Q: The target is a YlxP-like protein from the Terrabacteria group: MIIGSCTIHLHIATAQSLKEKRQVLRSLIARIRNEFNVSVAEIDDQDRWQSARLGVAVVATDRVHAQRQLESVVHFIERQRPDCPLLTYEIEML
The starting antibody Fv is: VH: QVQLVQSGAEVKKPGASVKVSCKASGYDFTDPSLNWVRQAPRQGLEWMGMINADVGDTRYAQKFKDRVTMTRDTSTSTVYMELSSLRSEDTAVYYCARRGLEDFDNRGFEYWGQGTLVTVSS VL: DIVMTQTPLSLSVTPGQPASISCRSSESFDDDDDGDNVYWYLHKPGQPPQLLIYLNSKRASGVPDRFSGSGSGTDFTLKISRVEAEDVGVYYCMQYPNRRATFGGGTKVEIK

Folding the sequences together gives this model.
């Protein structure tokens, strides 16, 4: 059993309040959950308007599958929300 | 422009299998999942399952989970739905469908293939 | 599994009159999930299904404003303010939580 994790740091350039940030994140998280078999949540920066840190986790039978899943989520965010620049991401196998 | 082009009609005998193709164009094939929906004569729409074309993961409706297999070939931008152990009630038009691309909202199934008639008869 | 129950099973409507179609879900989802959202489709003979309404109340591109959707929780409604001849077909509601879609049984709309 392999557990892959990915931490993702996003800039929410358009948010002018915590409410606007939360609306963006709810939409993004819902889309990720509807496209991928992963667990996703906001893991830090909950009090920041224009900064969001997401955690993504996947259970897989091998490292290659876990890596592909997590990379696919990252690429999905980049394609679907270019207005929320992906500043960094880190993938770790556990 | 998004297009989903399906393989042609098929006639099968009970107990056989059918594999329907759906070739996608007009968008990045690694962009979200494709879904399969069928309609038997005088019946409603019935969702069969989905495949994430980028990673290959699937989720199947309970009714079909033991008989359906969905795969993809990223080199040809094509997904496949194979239904085995066919019976007469599997006679239906089979559609591939995907959600809309124009904004981030979950738009439901905005793009549909033309449909593939599968007839199962002895 | 979710069951989506549509009523009525069929409608026969005089042109220009309103129509209302109900859809009831067997389950309600948690407040922090988009799973309560409903989608409406029109399926005309010889054509693929056409998306009309998404996320309960938003009209898909090119859909006339005589179509409107509403509802929350387990109860949802599609309204057609003035039925026209081109609106004939079978209407379906759908929910799509957690990568699993469920269609309602359908409501056939005909012109008198």
């Amino acid at each position: 059993m392999i557990i892959g994790s990915c931490t993702i740091h996003l800039h929410i350039a358009t948010a002018q309040s915590l409410k606007e940030k939360r609306q963006v994140l709810r939409s993004l998280i819902a889309r990720i959950r509807n496209e991928f078999n992963v667990s996703v949540a906001e893991i830090d920066d909950q009090d920041r308007w224009q900064s969001a840190r997401l955690g993504v986790a996947v259970v897989a039978t091998d490292r290659v599958h876990a890596q592909r899943q997590l990379e696919s989520v990252v690429h999905f965010i980049e394609r679907q929300r270019p207005d929320c620049p992906l500043l960094t991401y880190e993938i770790e196998m556990l | 422009q998004v297009q989903l082009v399906q393989s042609g009609a098929e006639v099968k005998k009970p107990g056989a299998s059918v594999k329907v193709s759906c070739k996608a164009s007009g968008y990045d094939f690694t962009d979200p999942s494709l879904n399969w929906v069928r309609q038997a004569p005088r019946q409603g729409l019935e969702w069969m399952g989905m495949i994430n074309a980028d990673v290959g993961d699937t989720r199947y409706a309970q009714k079909f989970k033991d008989r359906v297999t969905m795969t993809r070939d990223t080199s040809t931008s094509t997904v496949y739905m194979e239904l085995s152990s066919l019976r007469s009630e599997d006679t239906a038009v089979y559609y591939c469908a995907r959600r809309g691309l124009e904004d981030f909202d979950n738009r439901g199934f905005e793009y549909w293939g033309q449909g593939t008639l599968v007839t199962v008869s002895s | 599994d979710i069951v989506m129950t549509q009523t009525p099973l069929s409608l026969s409507v005089t042109p220009g009159q309103p129509a209302s179609i109900s859809c009831r879900s067997s389950e309600s989802f948690d407040d922090d999930d988009d799973g309560d959202n409903v989608y409406w489709y029109l399926h005309k003979p010889g054509q693929p299904p056409q998306l009309l309404i998404y996320l309960n109340s938003k009209r898909a591109s090119g859909v006339p404003d005589r179509f409107s959707g509403s509802g929350s929780g387990t109860d949802f409604t599609l309204k057609i303010s003035r039925v026209e001849a081109e609106d004939v077909g079978v209407y379906y509601c759908m929910q799509y939580p957690n990568r699993r879609a469920t269609f309602g049984g359908g409501t056939k709309v005909e012109i008198k």
How does it sit?

A: Every binding verdict here, like every structure, comes from computation rather than measurement. H: and L: mark the binder's heavy and light chains, each numbered sequentially; target residues have no prefix.

The binder centres on a helix end. H:Ser33 and H:Asn52 hydrogen-bond to Glu35, H:Arg99 forms a salt bridge with it, and L:Arg99 lies along Asn34 through Asn37. Further out, H:Phe104 rests against Gln80 and Arg81, while aspartates reach Arg26, Gln69, Ser72 and Gln80.

Q: Say we introduce H:Pro32Gly, H:Glu102Asp and L:Asn37Val. Only the proline has steady contacts, with Glu35 and Phe76. Gain, loss, or no real change?

A: No real change is predicted. H:Asp102 makes a backbone hydrogen bond to Arg31, perhaps offsetting the lost proline packing. The start remains our baseline, the best design so far.

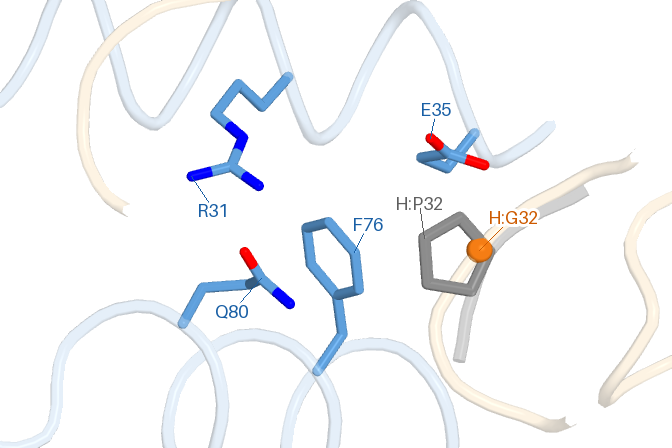
H:Pro32Gly, with the old side chain gray, the new orange, and the target's Glu35 and Phe76 blue. Here and below, any dashes link polar atoms that lie close in one sampled model; the text counts only contacts that most of the models share.

Q: What is the impact of H:Asp28Leu, H:Ser33Asn and H:Asn52Val? The aspartate grazes Arg79; the others bond to Glu35.

A: Predicted binding strength falls sharply. No reliable pose emerges, though disrupted bonding to Glu35 is a plausible cause.

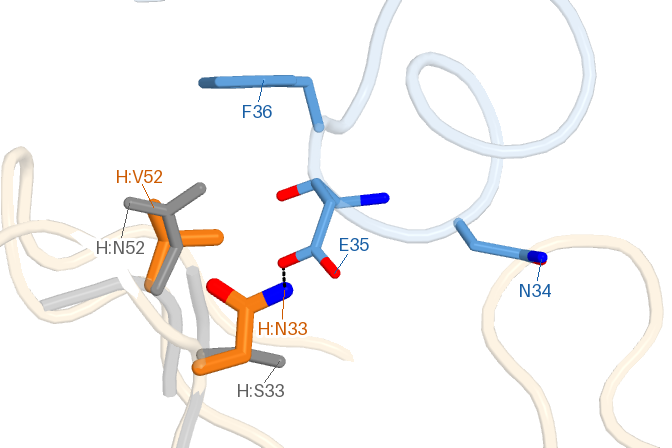
H:Ser33Asn and H:Asn52Val with Asn34, Glu35 and Phe36.

Q: L:Gly35 has no lasting contact. Does the L:Gly35Asp design hold on more tightly?

A: Seemingly not; its modelled grip stays similar, so the baseline stands. The aspartate only brushes Arg26, probably too lightly to matter.

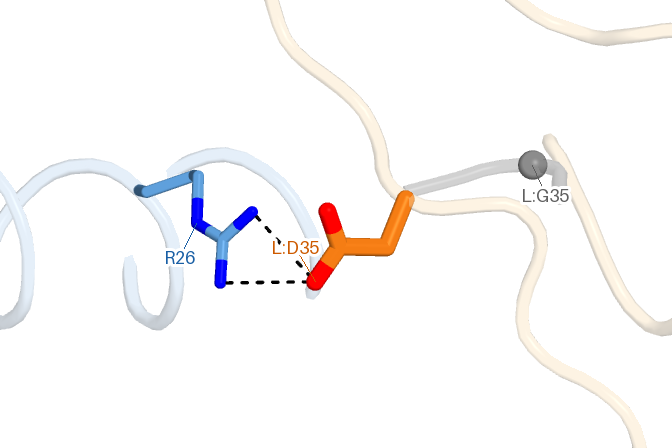
L:Gly35Asp with Arg26, the old binder laid onto the new pose.

Q: In which direction do H:Asp54Arg, H:Arg99Glu and L:Asn98Glu push binding? The originals bond to Ser72, Glu35 and Asn34, respectively.

A: Steeply downward in the prediction, with no dependable pose. One suspect is replacing Glu35's positive partner with a repelling charge.

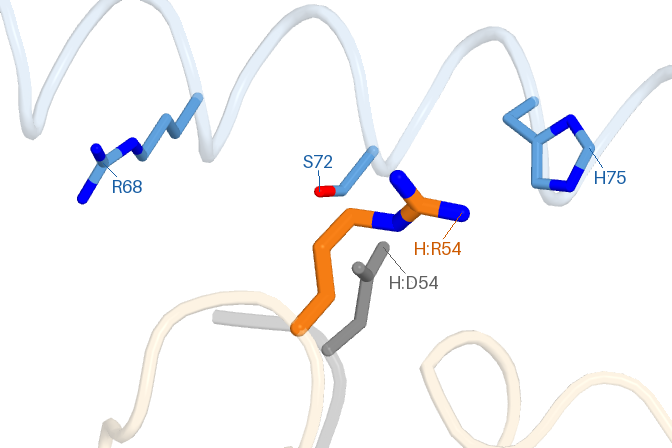
H:Asp54Arg with Arg68, Ser72 and His75.

Q: Tell me whether H:Asn52His, H:Asp54Leu and L:Pro97Ile gain or lose affinity. The first two sites bond to Glu35's backbone and Ser72; the proline skims Asn34.

A: The design loses predicted affinity. Histidine lies against Glu35 and Phe36, while leucine and isoleucine make only glancing contact. That packing seems a poor substitute for the hydrogen bonds.

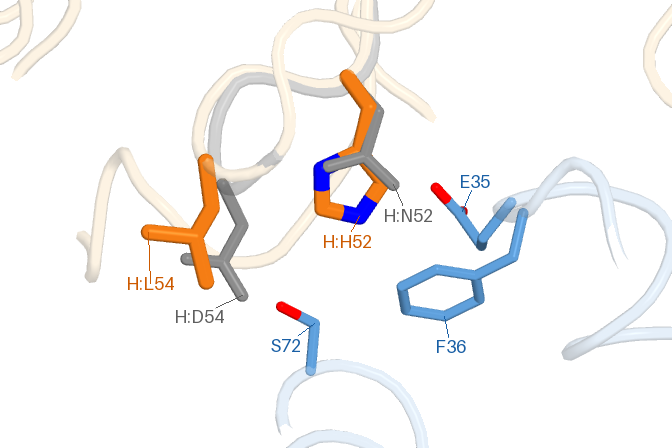
H:Asn52His and H:Asp54Leu with Glu35, Phe36 and Ser72.

Q: What consequence do H:Ser33Tyr, H:Val55Met and L:Tyr96Arg have? Serine bonds to Glu35, valine leans on Gln69, and tyrosine grazes Asn34.

A: Computed binding becomes much weaker, and the pose is uncertain. A bulky ring may not fit where serine meets Glu35.

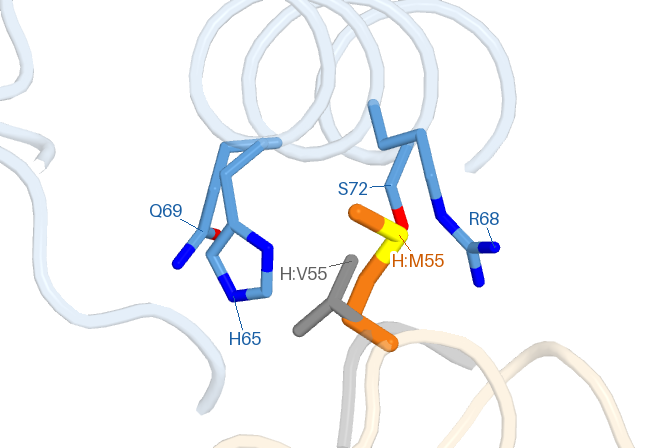
H:Val55Met laid onto the earlier pose, with His65, Arg68 and Gln69.

Q: Say we combine H:Pro32Gly, H:Asp105Glu and L:Pro97Val. H:Pro32 rests on Glu35 and Phe76; the others brush Arg31 and Asn34. Gain, loss, or neither?

A: A predicted gain, making this the baseline. H:Glu105 forms a backbone hydrogen bond with Arg31, and neighbouring H:Asn106 engages Ala30 and Arg31. The loop may sit better along the helix, though no swap can be credited alone.

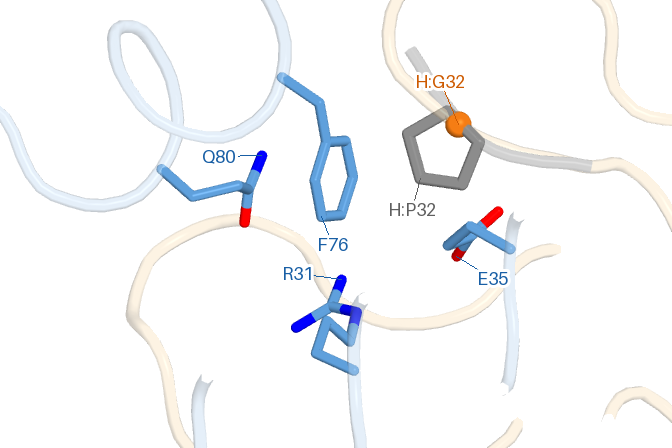
H:Pro32Gly with Arg31, Glu35, Phe76 and Gln80.

Q: What is the impact of H:Asp54Leu, H:Glu105Asp and L:Val97Ile? Currently aspartate bonds to Arg68 and Ser72, glutamate bonds to Arg31, and valine skims Asn34.

A: Expected binding strength decreases. Leucine merely rests against Ser72, and H:Asp105 and H:Asn106 lack the earlier bonds to Arg31. Either loss could be responsible.

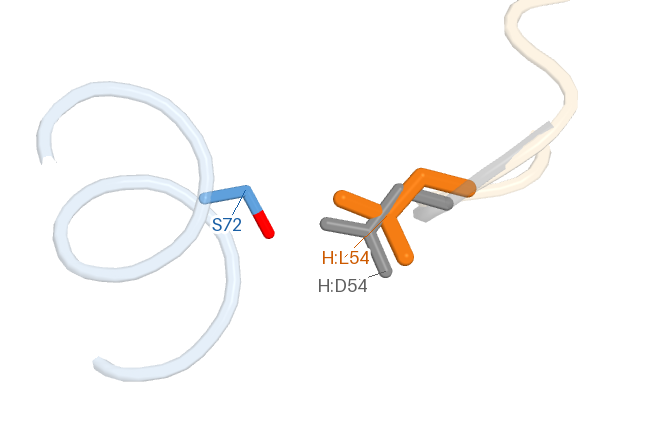
H:Asp54Leu with Ser72.

Q: Do H:Gly32Lys, H:Asn52Ser and H:Asp103Ile tighten the hold? Glycine grazes Glu35, asparagine bonds to it, and aspartate has a backbone bond to Arg31.

A: Seemingly not; the predicted grip loosens greatly. The pose is unresolved, but serine may be too short to reach Glu35's backbone.

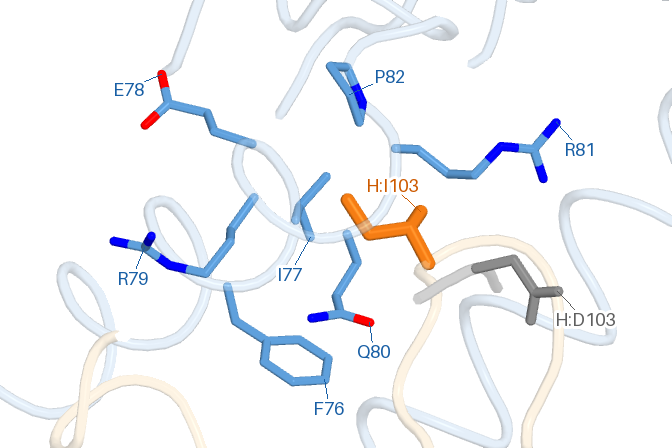
H:Asp103Ile laid onto the earlier pose, with Phe76 through Pro82.

Q: Which way do H:Val55Asp, H:Asp103Met and L:Arg99Leu push binding? The originals contact Gln69, Arg31 and the stretch from Asn34 to Asn37, respectively.

A: Far downward, as modelled, with no trustworthy pose. Leucine cannot reproduce arginine's side-chain bond to Asn37, which may contribute.

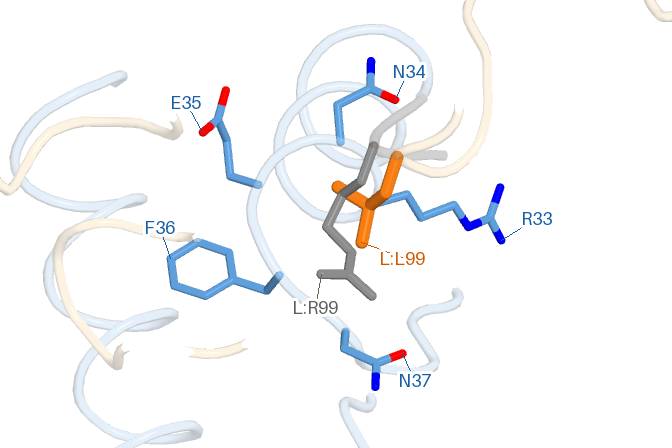
L:Arg99Leu with Arg33 through Asn37.

Q: Do H:Gly32Lys, H:Asp54His and H:Leu101Gln gain or lose affinity? Glycine skims Glu35, aspartate bonds to Arg68 and Ser72, and leucine brushes Gln80.

A: The design loses much of its predicted affinity. Histidine keeps a Ser72 bond and glutamine still brushes Gln80, but H:Asp31 loses its Gln80 bond. Lysine lands near Arg31, suggesting charge repulsion.

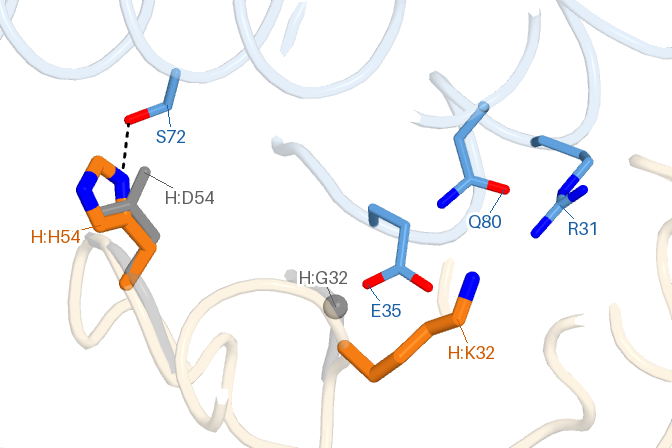
H:Asp54His and H:Gly32Lys with Arg31, Glu35, Ser72 and Gln80.

Q: What follows from L:Asp34Gln, L:Tyr96Pro and L:Arg99Lys? Aspartate pairs with Arg26, tyrosine grazes Asn34, and arginine spans Asn34 to Asn37.

A: Predicted binding becomes far weaker. Glutamine touches Arg26 without a salt bridge, and lysine shifts to Arg33 and Val38. Positive charge alone may not replace arginine's broad contact, and proline could also distort the loop.

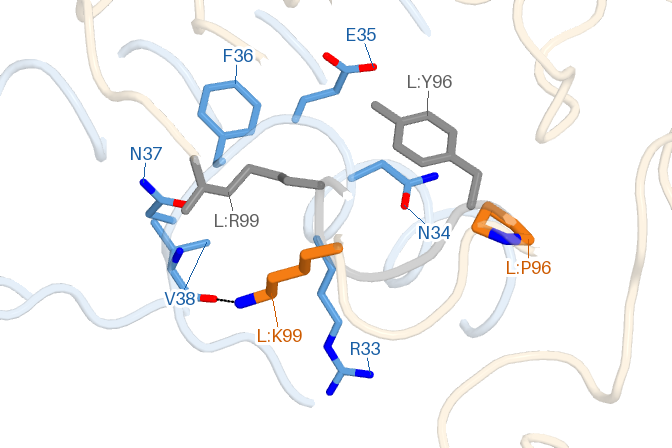
L:Arg99Lys and L:Tyr96Pro with Arg33 through Val38.

Q: Say we introduce H:Leu101Ile, H:Arg107Glu and L:Tyr96Arg. Leucine brushes Gln80, arginine has no steady partner, and tyrosine skims Asn34. Gain, loss, or no change?

A: A computed gain, and this becomes the baseline. H:Glu107 bonds to Asn34, and both it and H:Glu105 form salt bridges with Arg31. Isoleucine has no steady contact, and L:Arg96 grazes Asn34 and Glu35. Acids around Arg31 probably help, despite H:Glu107 lying near the negative Glu35.

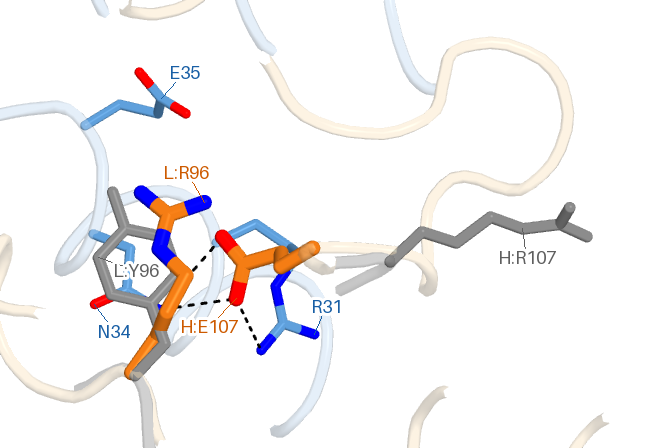
H:Arg107Glu and L:Tyr96Arg with Arg31, Asn34 and Glu35.

Q: What is the impact of H:Asp54Glu, L:Arg96Tyr and L:Val97Ile? Aspartate bonds to Ser72; both light-chain residues brush Asn34, and the arginine Glu35 too.

A: Modelled binding strength decreases. H:Glu54 keeps the Ser72 bond and pairs with Arg79, and tyrosine rests on Asn34. However, the salt bridges from H:Asp31 to Arg79 and H:Glu105 to Arg31 disappear, perhaps outweighing those additions.

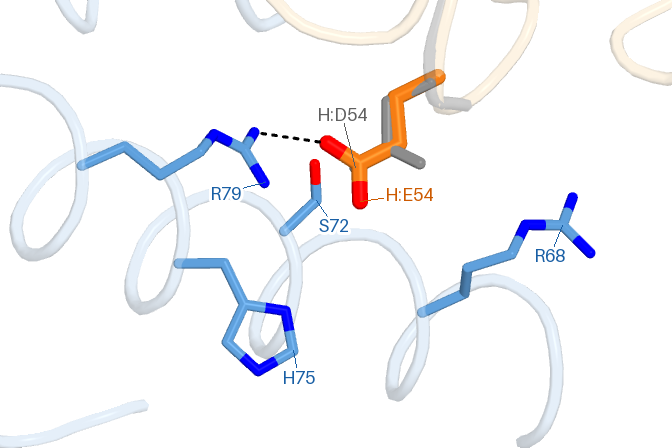
H:Asp54Glu with Arg68, Ser72, His75 and Arg79.

Q: L:Asn37 lightly touches Arg31. Does the L:Asn37Pro design hold on more tightly?

A: Seemingly yes, by prediction, so it becomes the baseline. Proline has no lasting contact to explain this; it might stiffen its loop in a useful shape.

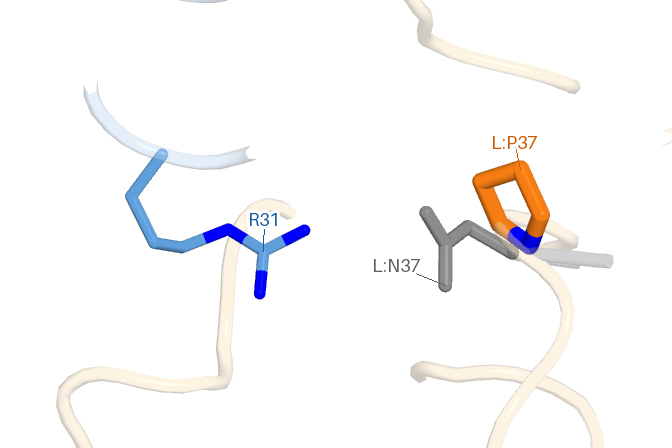
L:Asn37Pro with Arg31.

Q: In which direction do H:Glu105Asp, H:Glu107Arg and L:Val97Ile push binding? Both glutamates pair with Arg31, also bonding to Ser27 and Asn34 respectively; valine skims Asn34.

A: Downward, as predicted. H:Asp105 makes only a backbone bond to Arg31, H:Arg107 finds no partner, and H:Phe104 loses packing against Arg31 and Phe76. The missing salt bridges probably matter.

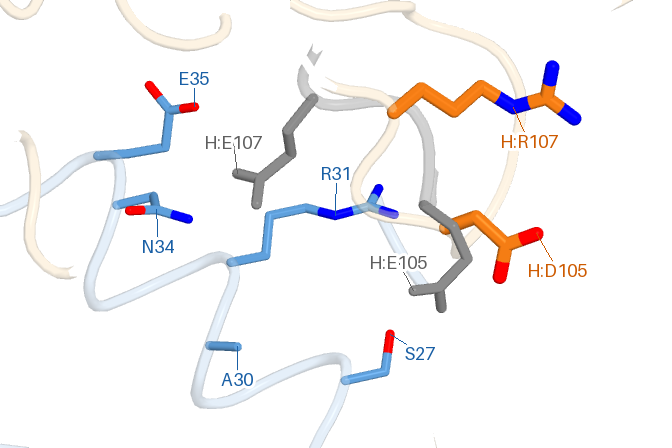
H:Glu107Arg and H:Glu105Asp with Ser27, Arg31 and Asn34.

Q: Which design is best overall?

A: The baseline carrying H:Pro32Gly, H:Leu101Ile, H:Asp105Glu, H:Arg107Glu, L:Asn37Pro, L:Tyr96Arg and L:Pro97Val. Its interface is confidently modelled, and its predicted binding is far better than the start's. Its sequence is: VH: QVQLVQSGAEVKKPGASVKVSCKASGYDFTDGSLNWVRQAPRQGLEWMGMINADVGDTRYAQKFKDRVTMTRDTSTSTVYMELSSLRSEDTAVYYCARRGIEDFENEGFEYWGQGTLVTVSS VL: DIVMTQTPLSLSVTPGQPASISCRSSESFDDDDDGDPVYWYLHKPGQPPQLLIYLNSKRASGVPDRFSGSGSGTDFTLKISRVEAEDVGVYYCMQRVNRRATFGGGTKVEIK

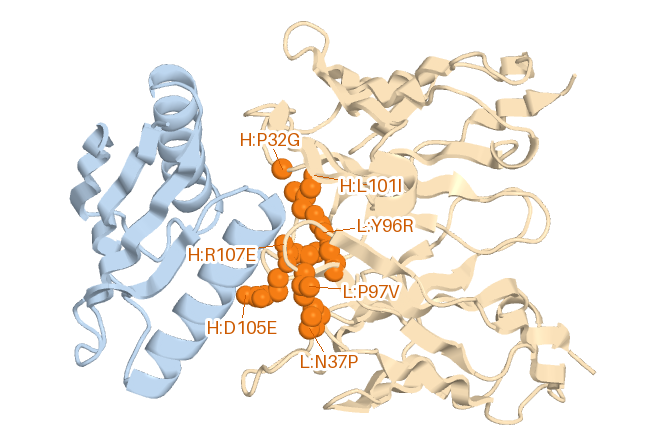
The final complex, target pale blue and binder pale orange, with changed side chains as orange spheres.

Q: What does this target want from a binder?

A: The predictions favor compact hydrogen-bonding residues at H:Ser33, H:Asn52 and H:Asp54, facing Glu35 and Ser72, and L:Arg99 along Asn34 to Asn37. They favor H:Glu105 and H:Glu107 around Arg31, with proline at L:37. In the best model, aromatic H:Phe104 packs among Leu28, Arg31, Phe76, Gln80 and Arg81, L:Arg96 pairs with Glu35, and light-chain aspartates meet Arg26.

They argue against lysine at H:32, leucine at H:54 and disturbing the hydrogen bonds to Glu35. Isoleucine at L:97 also appears only in designs predicted to be weaker. These warnings all come from combined swaps, so individual blame remains uncertain.